# Reading a Binder's Grip on a Bacterial FeoA Surface

The surface covered here is a mixed one: the end of a helix, a neighboring loop and a run of strand. Greasy leucine, valine, isoleucine and proline side chains sit among several positively charged arginines. It belongs to ferrous iron transport protein A, a small protein of bacterial ferrous iron uptake, and the binder is an antibody Fv with a heavy chain (HC) and a light chain (LC). Everything below, structures and outcomes alike, is computational prediction; no assay was run.

Target sequence: MGGPKTIALSSLSAGQRGVVRELQGGHRFISRLAVLGFTPGAEVLMVRNPGRGPLIVQVRDTRIALGQGEARRIFVSPSADGNRE

Starting binder: VH: DVQLQESGPSLVKPSQTLSLTCSVTGDSIRYHFWSWIRKFPGNRLEYMGFVNHLGGTLYNPSLKSRISITRDTSKNQYYLDLNSVTTEDTATYYCANRALAYWGQGTLVTVSA VL: DIVLTQSPATLSVTPGNSVSLSCRASQSIWDLLHWYQQKSHESPRLLIKYTSESMSGIPSRFSGSGSGTDFTLSINSVETEDFGMYFCQQTFQHPRTFGGGTKLEIK

Structure prediction before any mutation:
């Protein structure tokens, strides 16, 4: 397979990083998350993902709580080895 | 290093627009999110909203049709406009970054006939 | 909106004693709870972010704990410079909200 694969943000485990590639959903949903910083090219860090209920991701200078349903509609390219920083 | 300073009128009449400026030094506003907060008499704090690094905004629903937060990256300033004010908008207004780690000194705005 | 209830409203303490300030959320906010100090004629100062993460330069006598709905700011061996207002704030859900504050005053 050639180009980078995307996965749902909800698939990241705590400590994993990714880069936002696409949001899927209605216009209101996409606009709201873009305002929060979820735009193509944005780096994200999964802070907590219990698998059920809200998860917490860091984008830019803050941690944001998202529902699992919201996070399933945000697609990221996982970082190669998401460490050190 | 990062410093924020509010400026604008201290007295505004009811039904007018309250307009404030936040001047930022020590960093460029272009790359960050910037907030307005106000403190009412009686020590009640209200988060008003922010403007993001692309000019997008998120406002407290209690203010939705009255509030506008804008920015001018060439001046390294961002702004608050609050329309149709009443005496209940009398407060100390603060600018701050989104994480609320850097605050301006605050400016008291009194809304009075 | 998420309501944060701080108690007590006023806390009188003799310097050298330890105190705990309470913040209770109307629903779970996980650990997205932050603490601010505001002294007379000053802007708020962020002390603790995300329940227990101390900001740089904050004296070690300040610490935060809790999770979910019940949160505590602890001040060990209160100093005279500590009196003022203390506010909690949540960032779990828009709009961000503040508690009503606790006034810490010298007995």

Residues are numbered sequentially along each chain shown, so antibody numbers may differ from standard schemes.

In the starting model, HC covers the target's Val35–Leu36 stretch and Arg60, while LC covers Arg48, Pro54, Ile56 and Arg63. Each design below changes the parent sequence, meaning the best one so far. It replaces the parent only if it is predicted to do better.

## LC Leu32→Met

Q: LC Leu32, in CDR-L1, packs against target Ile56. How does the Leu32→Met design fare against the target compared with the parent sequence?

A: It is predicted to fare about equally, so the parent stays. Met32 still covers Ile56 and also reaches Arg63. Both side chains are nonpolar and similar in size, which probably explains the small difference.

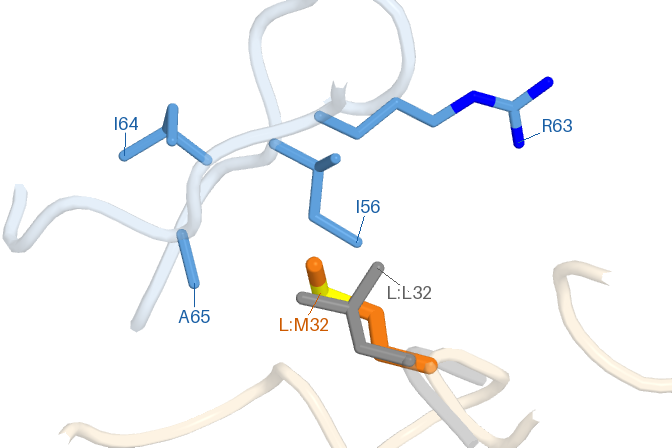
LC Leu32→Met near target Ile56 and Arg63, with the old side chain gray, the new one orange and the target blue. These views use one predicted model apiece and draw its polar contacts as dashes; the description keeps to bonds found in a majority of the models.

## HC His53→Glu, LC Leu32→Gly, LC Glu53→Trp

Q: HC His53 hydrogen-bonds to and packs on target Arg60, LC Leu32 packs on Ile56, and LC Glu53 forms a salt bridge with Arg63. Would changing all three hurt how this binder sticks to the target?

A: Yes, it's predicted to hurt, by a large margin, and the parent stays. The model finds no reliable placement for the new side chains. Losing the Glu53 charge opposite Arg63 may contribute, but the three changes can't be separated.

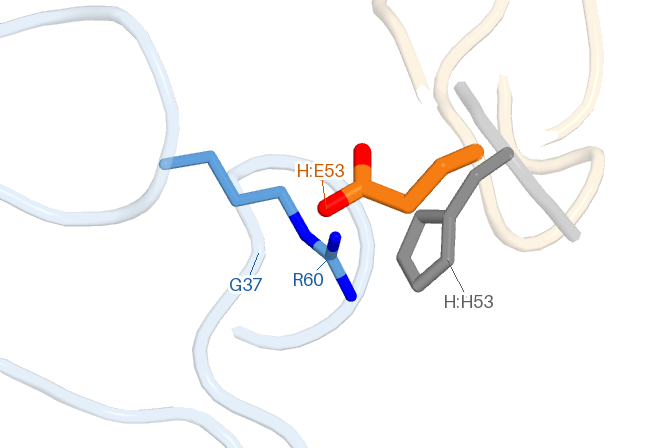
HC His53→Glu laid onto the earlier design's pose, beside target Gly37 and Arg60.

## HC Leu58→Lys

Q: HC Leu58, in CDR-H2, makes only slight contact with target Val35 and Leu36. What would you expect if Leu58→Lys were applied and the binder then tested against the target?

A: Expect much weaker binding, on this prediction; the parent is kept. The model no longer gives a trustworthy pose. A likely reason is that a charged lysine suits these nonpolar neighbors poorly.

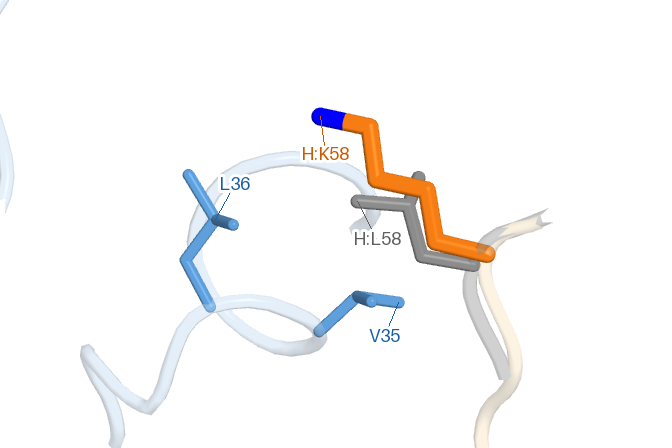
HC Leu58→Lys near target Val35 and Leu36.

## HC Arg98→Ile

Q: HC Arg98, in CDR-H3, hydrogen-bonds to the backbone of target Leu36 and packs on Thr62. How does the Arg98→Ile design compare with the parent sequence?

A: It is predicted to fare far worse, and the parent stays. Ile98 still packs on Thr62, but the hydrogen bond is gone. Isoleucine's side chain has no polar group to replace it, which is probably the main loss.

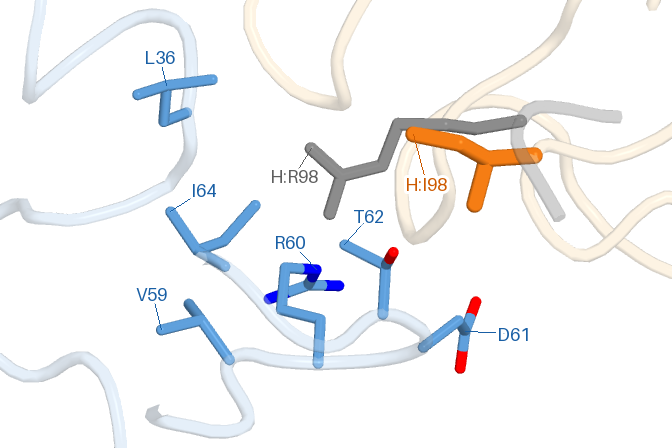
HC Arg98→Ile among target Leu36, Asp61 and Thr62.

## LC Tyr50→Ser

Q: LC Tyr50, in CDR-L2, packs on target Arg63 and hydrogen-bonds to its backbone. Would Tyr50→Ser hurt the binder's hold?

A: Yes, it's predicted to hurt badly, so the parent is unchanged. No dependable pose emerges. Serine keeps a hydroxyl but lacks the aromatic ring, so it probably can't cover Arg63 as tyrosine does.

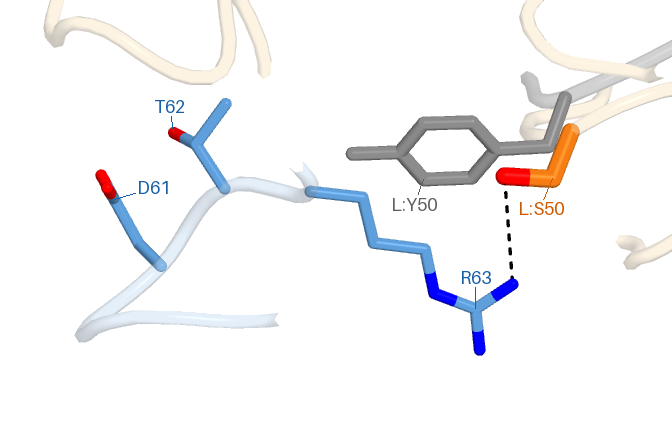
LC Tyr50→Ser near target Asp61, Thr62 and Arg63.

## HC Phe33→Lys, HC Phe50→Trp, HC Arg98→Lys

Q: HC Phe33 packs on target Leu36 and Arg60, HC Phe50 packs on Val35, and HC Arg98 has its contacts with Leu36 and Thr62. What would you expect if all three were changed together?

A: Expect far weaker binding, according to the model, and no change of parent. The pose is too uncertain to read contacts from. Lys33 would put a positive charge near Arg60, a plausible problem, though the design can't show which change matters most.

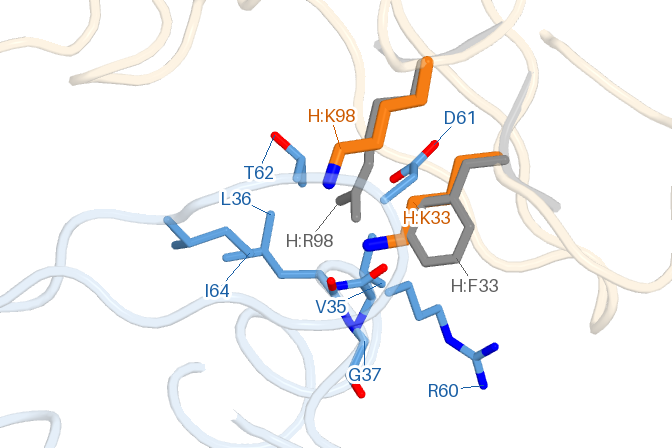
HC Arg98→Lys and Phe33→Lys laid onto the earlier design's pose, near target Leu36, Arg60 and Thr62.

## LC Tyr50→Trp

Q: LC Tyr50 is changed again, this time to a larger aromatic residue. Tyrosine's contacts here are the packing on target Arg63 and the hydrogen bond to its backbone. How does Tyr50→Trp fare against the parent sequence?

A: It is predicted to fare far worse, and the parent remains. Once more the modelled placement is unreliable. Tryptophan keeps an aromatic surface but has no hydroxyl and is bulkier; either difference could matter.

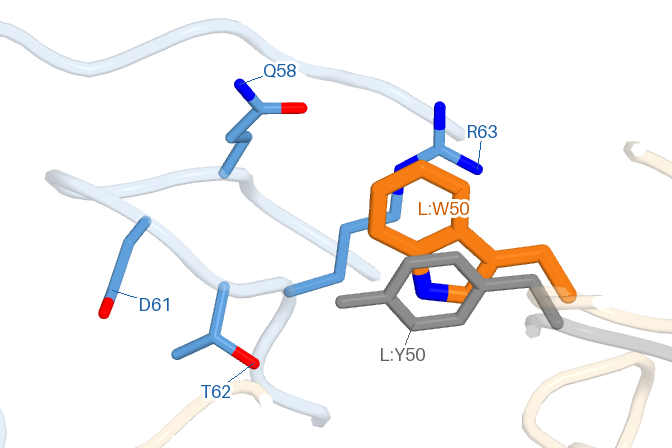
LC Tyr50→Trp near target Gln58, Asp61, Thr62 and Arg63.

## HC Tyr31→Asp

Q: HC Tyr31, in CDR-H1, only grazes target Arg60. Would Tyr31→Asp hurt binding?

A: No, it should help, on this prediction, and the design becomes the new parent. Asp31 now makes a hydrogen bond to Arg60 through its own backbone. Its negative charge near a positive arginine may help as well, though no side-chain contact is reported.

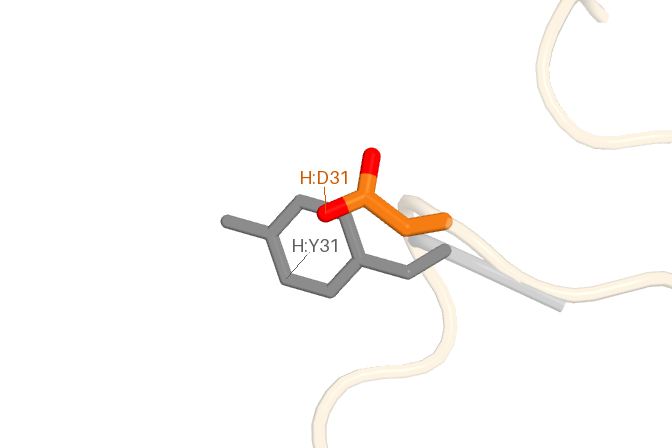
HC Tyr31→Asp, with no target residue close enough to be drawn.

## HC Phe33→Tyr, HC Arg98→Tyr

Q: In the new parent, HC Phe33 packs on target Leu36 and Arg60. HC Arg98 hydrogen-bonds to the Leu36 backbone, packs on Thr62 and forms a salt bridge with Asp61. What would you expect if both became tyrosine?

A: Expect weaker binding, the model suggests, so the parent holds. Tyr33 keeps its packing and gains hydrogen bonds to the backbones of Val35 and Gly37. Tyr98 retains only the Thr62 packing, and HC His53 loses its hydrogen bond to Arg60. The missing arginine charge opposite Asp61 probably outweighs the gains.

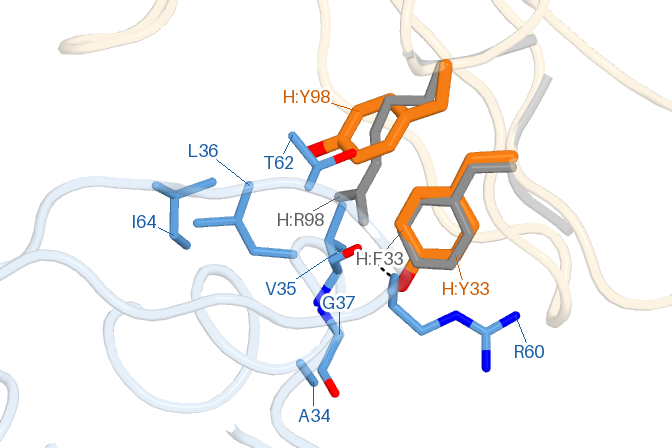
HC Phe33→Tyr and Arg98→Tyr near target Val35, Leu36, Gly37, Arg60 and Thr62.

## LC Asp31→Leu, LC Tyr50→Phe

Q: LC Asp31 forms a salt bridge with target Arg48, and LC Tyr50 holds Arg63 by packing and a backbone hydrogen bond. How does the design with both changes fare beside the parent sequence?

A: It is predicted to fare far worse; the parent stays. The model can't place the new side chains with confidence. Leucine can't pair with an arginine's charge and phenylalanine lacks tyrosine's hydroxyl, so either change may be costly.

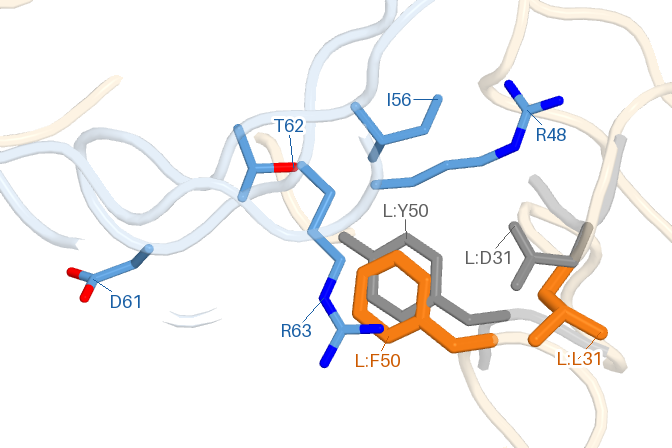
LC Tyr50→Phe and Asp31→Leu near target Arg48, Ile56 and Arg63.

## HC Asn52→Val, HC Leu58→Lys, LC Trp30→Phe

Q: HC Asn52 hydrogen-bonds to the backbone of target Val35, HC Leu58 lightly touches Val35 and Leu36, and LC Trp30 packs on Arg48, Pro50, Pro54 and Ile56. Would changing these three hurt?

A: Yes, a large loss is predicted, and the parent is retained. Val52 swaps the hydrogen bond for packing on Val35, Lys58 touches as lightly as before, and Phe30 keeps only Arg48 and Pro54. LC Asp31 gains a salt bridge with Arg63, but HC Asp31 and His53 lose their Arg60 contacts. That loss of polar contacts probably matters, whichever change causes it.

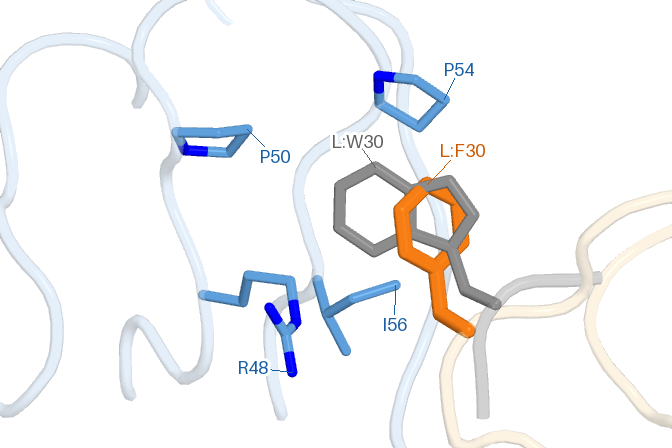
LC Trp30→Phe near target Arg48, Pro50, Pro54 and Ile56.

## HC Phe33→Gln, HC Gly56→His, LC Phe92→Trp

Q: HC Phe33 packs on target Leu36 and Arg60, HC Gly56 brushes Val35, and LC Phe92 packs on Pro54 and Ala65. What would you expect from changing them together?

A: Expect much weaker binding, by this prediction, with the parent unchanged. The new contacts can't be read reliably. Polar glutamine is probably a poorer match for Leu36 than phenylalanine, but the other two changes may share the blame.

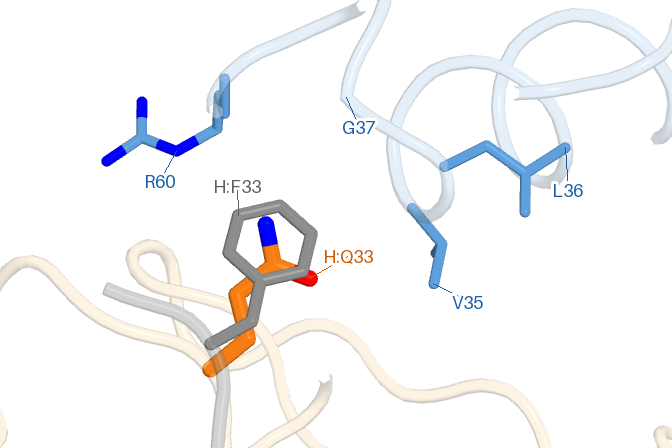
HC Phe33→Gln near target Val35, Leu36, Gly37 and Arg60.

## HC His53→Asp, HC Leu54→Arg, LC Trp30→Tyr

Q: HC His53 hydrogen-bonds to and packs on target Arg60, HC Leu54 barely meets Thr39, and LC Trp30 packs on Arg48, Pro50, Pro54 and Ile56. How does this triple change fare against the parent sequence?

A: It is predicted to fare better, and it becomes the parent. Asp53 forms a salt bridge with Arg60, Arg54 packs on Thr39, and Tyr30 keeps all its neighbors except Pro50. The new opposite-charge pair is a likely contributor, though the changes weren't tested apart.

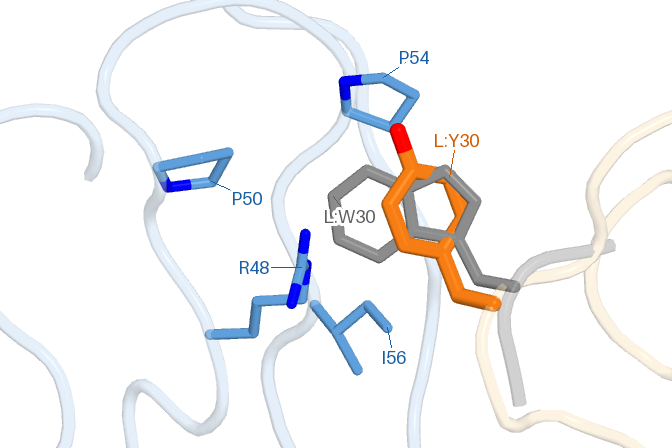
LC Trp30→Tyr near target Arg48, Pro50, Pro54 and Ile56.

## HC His32→Lys, LC Ile29→Val

Q: Neither HC His32 nor LC Ile29 has a steady contact with the target. Would changing both hurt?

A: No, the pair is predicted to help, and this design is the new parent. Lys32 and Val29 still touch nothing steadily. HC Arg98 shows a salt bridge with target Asp61, but how the changes would produce it is unclear, so the contacts don't really explain the gain.

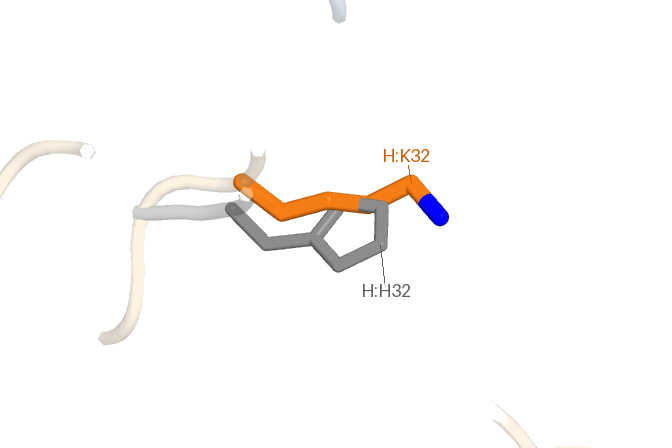
HC His32→Lys, with no target residue close enough to be drawn.

## HC Phe50→Gly, HC Arg98→Leu

Q: HC Phe50 now packs on target Val35 and Leu36, while HC Arg98 holds the Leu36 backbone, Asp61 and Thr62. What would you expect if both were changed?

A: Expect far weaker binding, on the model's account; the parent stays. Gly50 makes no steady contact, and Leu98 keeps only Thr62. HC Phe33 moves onto Val35, leaving Leu36, Gly37 and Arg60, while LC Asp31 gains a salt bridge with Arg63. Losing both a large nonpolar side chain and a charged one probably explains the drop.

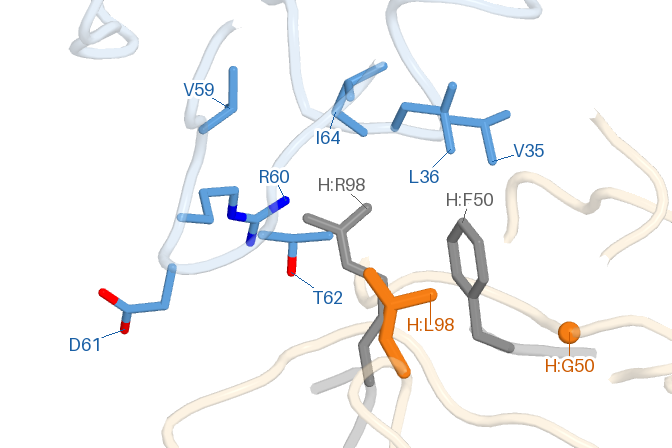
HC Arg98→Leu and Phe50→Gly near target Val35, Leu36, Asp61 and Thr62.

## HC Phe33→Trp, LC Tyr50→Trp

Q: HC Phe33 packs on target Leu36, Gly37 and Arg60, and LC Tyr50 packs on Arg63 and hydrogen-bonds to its backbone. How does the double tryptophan design compare with the parent sequence?

A: It is predicted to fare far worse, and the parent stands. Trp33 loses Arg60, and Trp50 packs on Arg63 without the hydrogen bond. LC Tyr30, Asp31 and Leu32 pick up contacts, but HC Arg98 loses both its hydrogen bond and its salt bridge. Those polar losses probably outweigh the added packing.

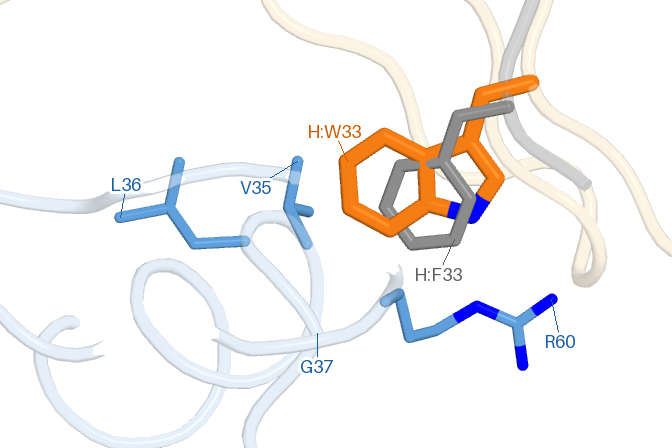
HC Phe33→Trp near target Val35, Leu36, Gly37 and Arg60.

## The best design

The best design is the parent left standing, predicted to bind far better than the start. It carries HC Tyr31→Asp, His32→Lys, His53→Asp and Leu54→Arg, with LC Ile29→Val and Trp30→Tyr.

Best binder: VH: DVQLQESGPSLVKPSQTLSLTCSVTGDSIRDKFWSWIRKFPGNRLEYMGFVNDRGGTLYNPSLKSRISITRDTSKNQYYLDLNSVTTEDTATYYCANRALAYWGQGTLVTVSA VL: DIVLTQSPATLSVTPGNSVSLSCRASQSVYDLLHWYQQKSHESPRLLIKYTSESMSGIPSRFSGSGSGTDFTLSINSVETEDFGMYFCQQTFQHPRTFGGGTKLEIK

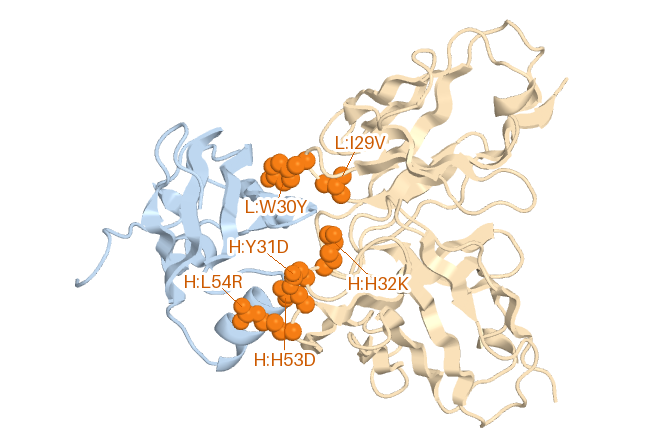
The whole complex, target pale blue and binder pale orange, with the side chains that differ from the start as orange spheres.

## What this target wants from a binder

The predictions favor negative charge around target Arg60: aspartate at HC 31 helps on its own, and aspartate at HC 53 is part of a helpful trio. At HC 98 they favor arginine, which can serve the Leu36 backbone and Asp61 together. Isoleucine alone is costly there, and designs with lysine, tyrosine or leucine also do worse, though alongside other changes.

LC 50 wants tyrosine, with both its ring and its hydroxyl. Serine and tryptophan each fail alone in the predictions, and phenylalanine fails in company. LC 32 accepts leucine or methionine over Ile56.

Phenylalanine looks best kept at HC 33 and HC 50, against the Val35–Leu36 stretch, but every alternative there came with other changes. The same doubt covers Asn52 in HC, and Glu53 and Phe92 in LC. At HC 58, avoid lysine.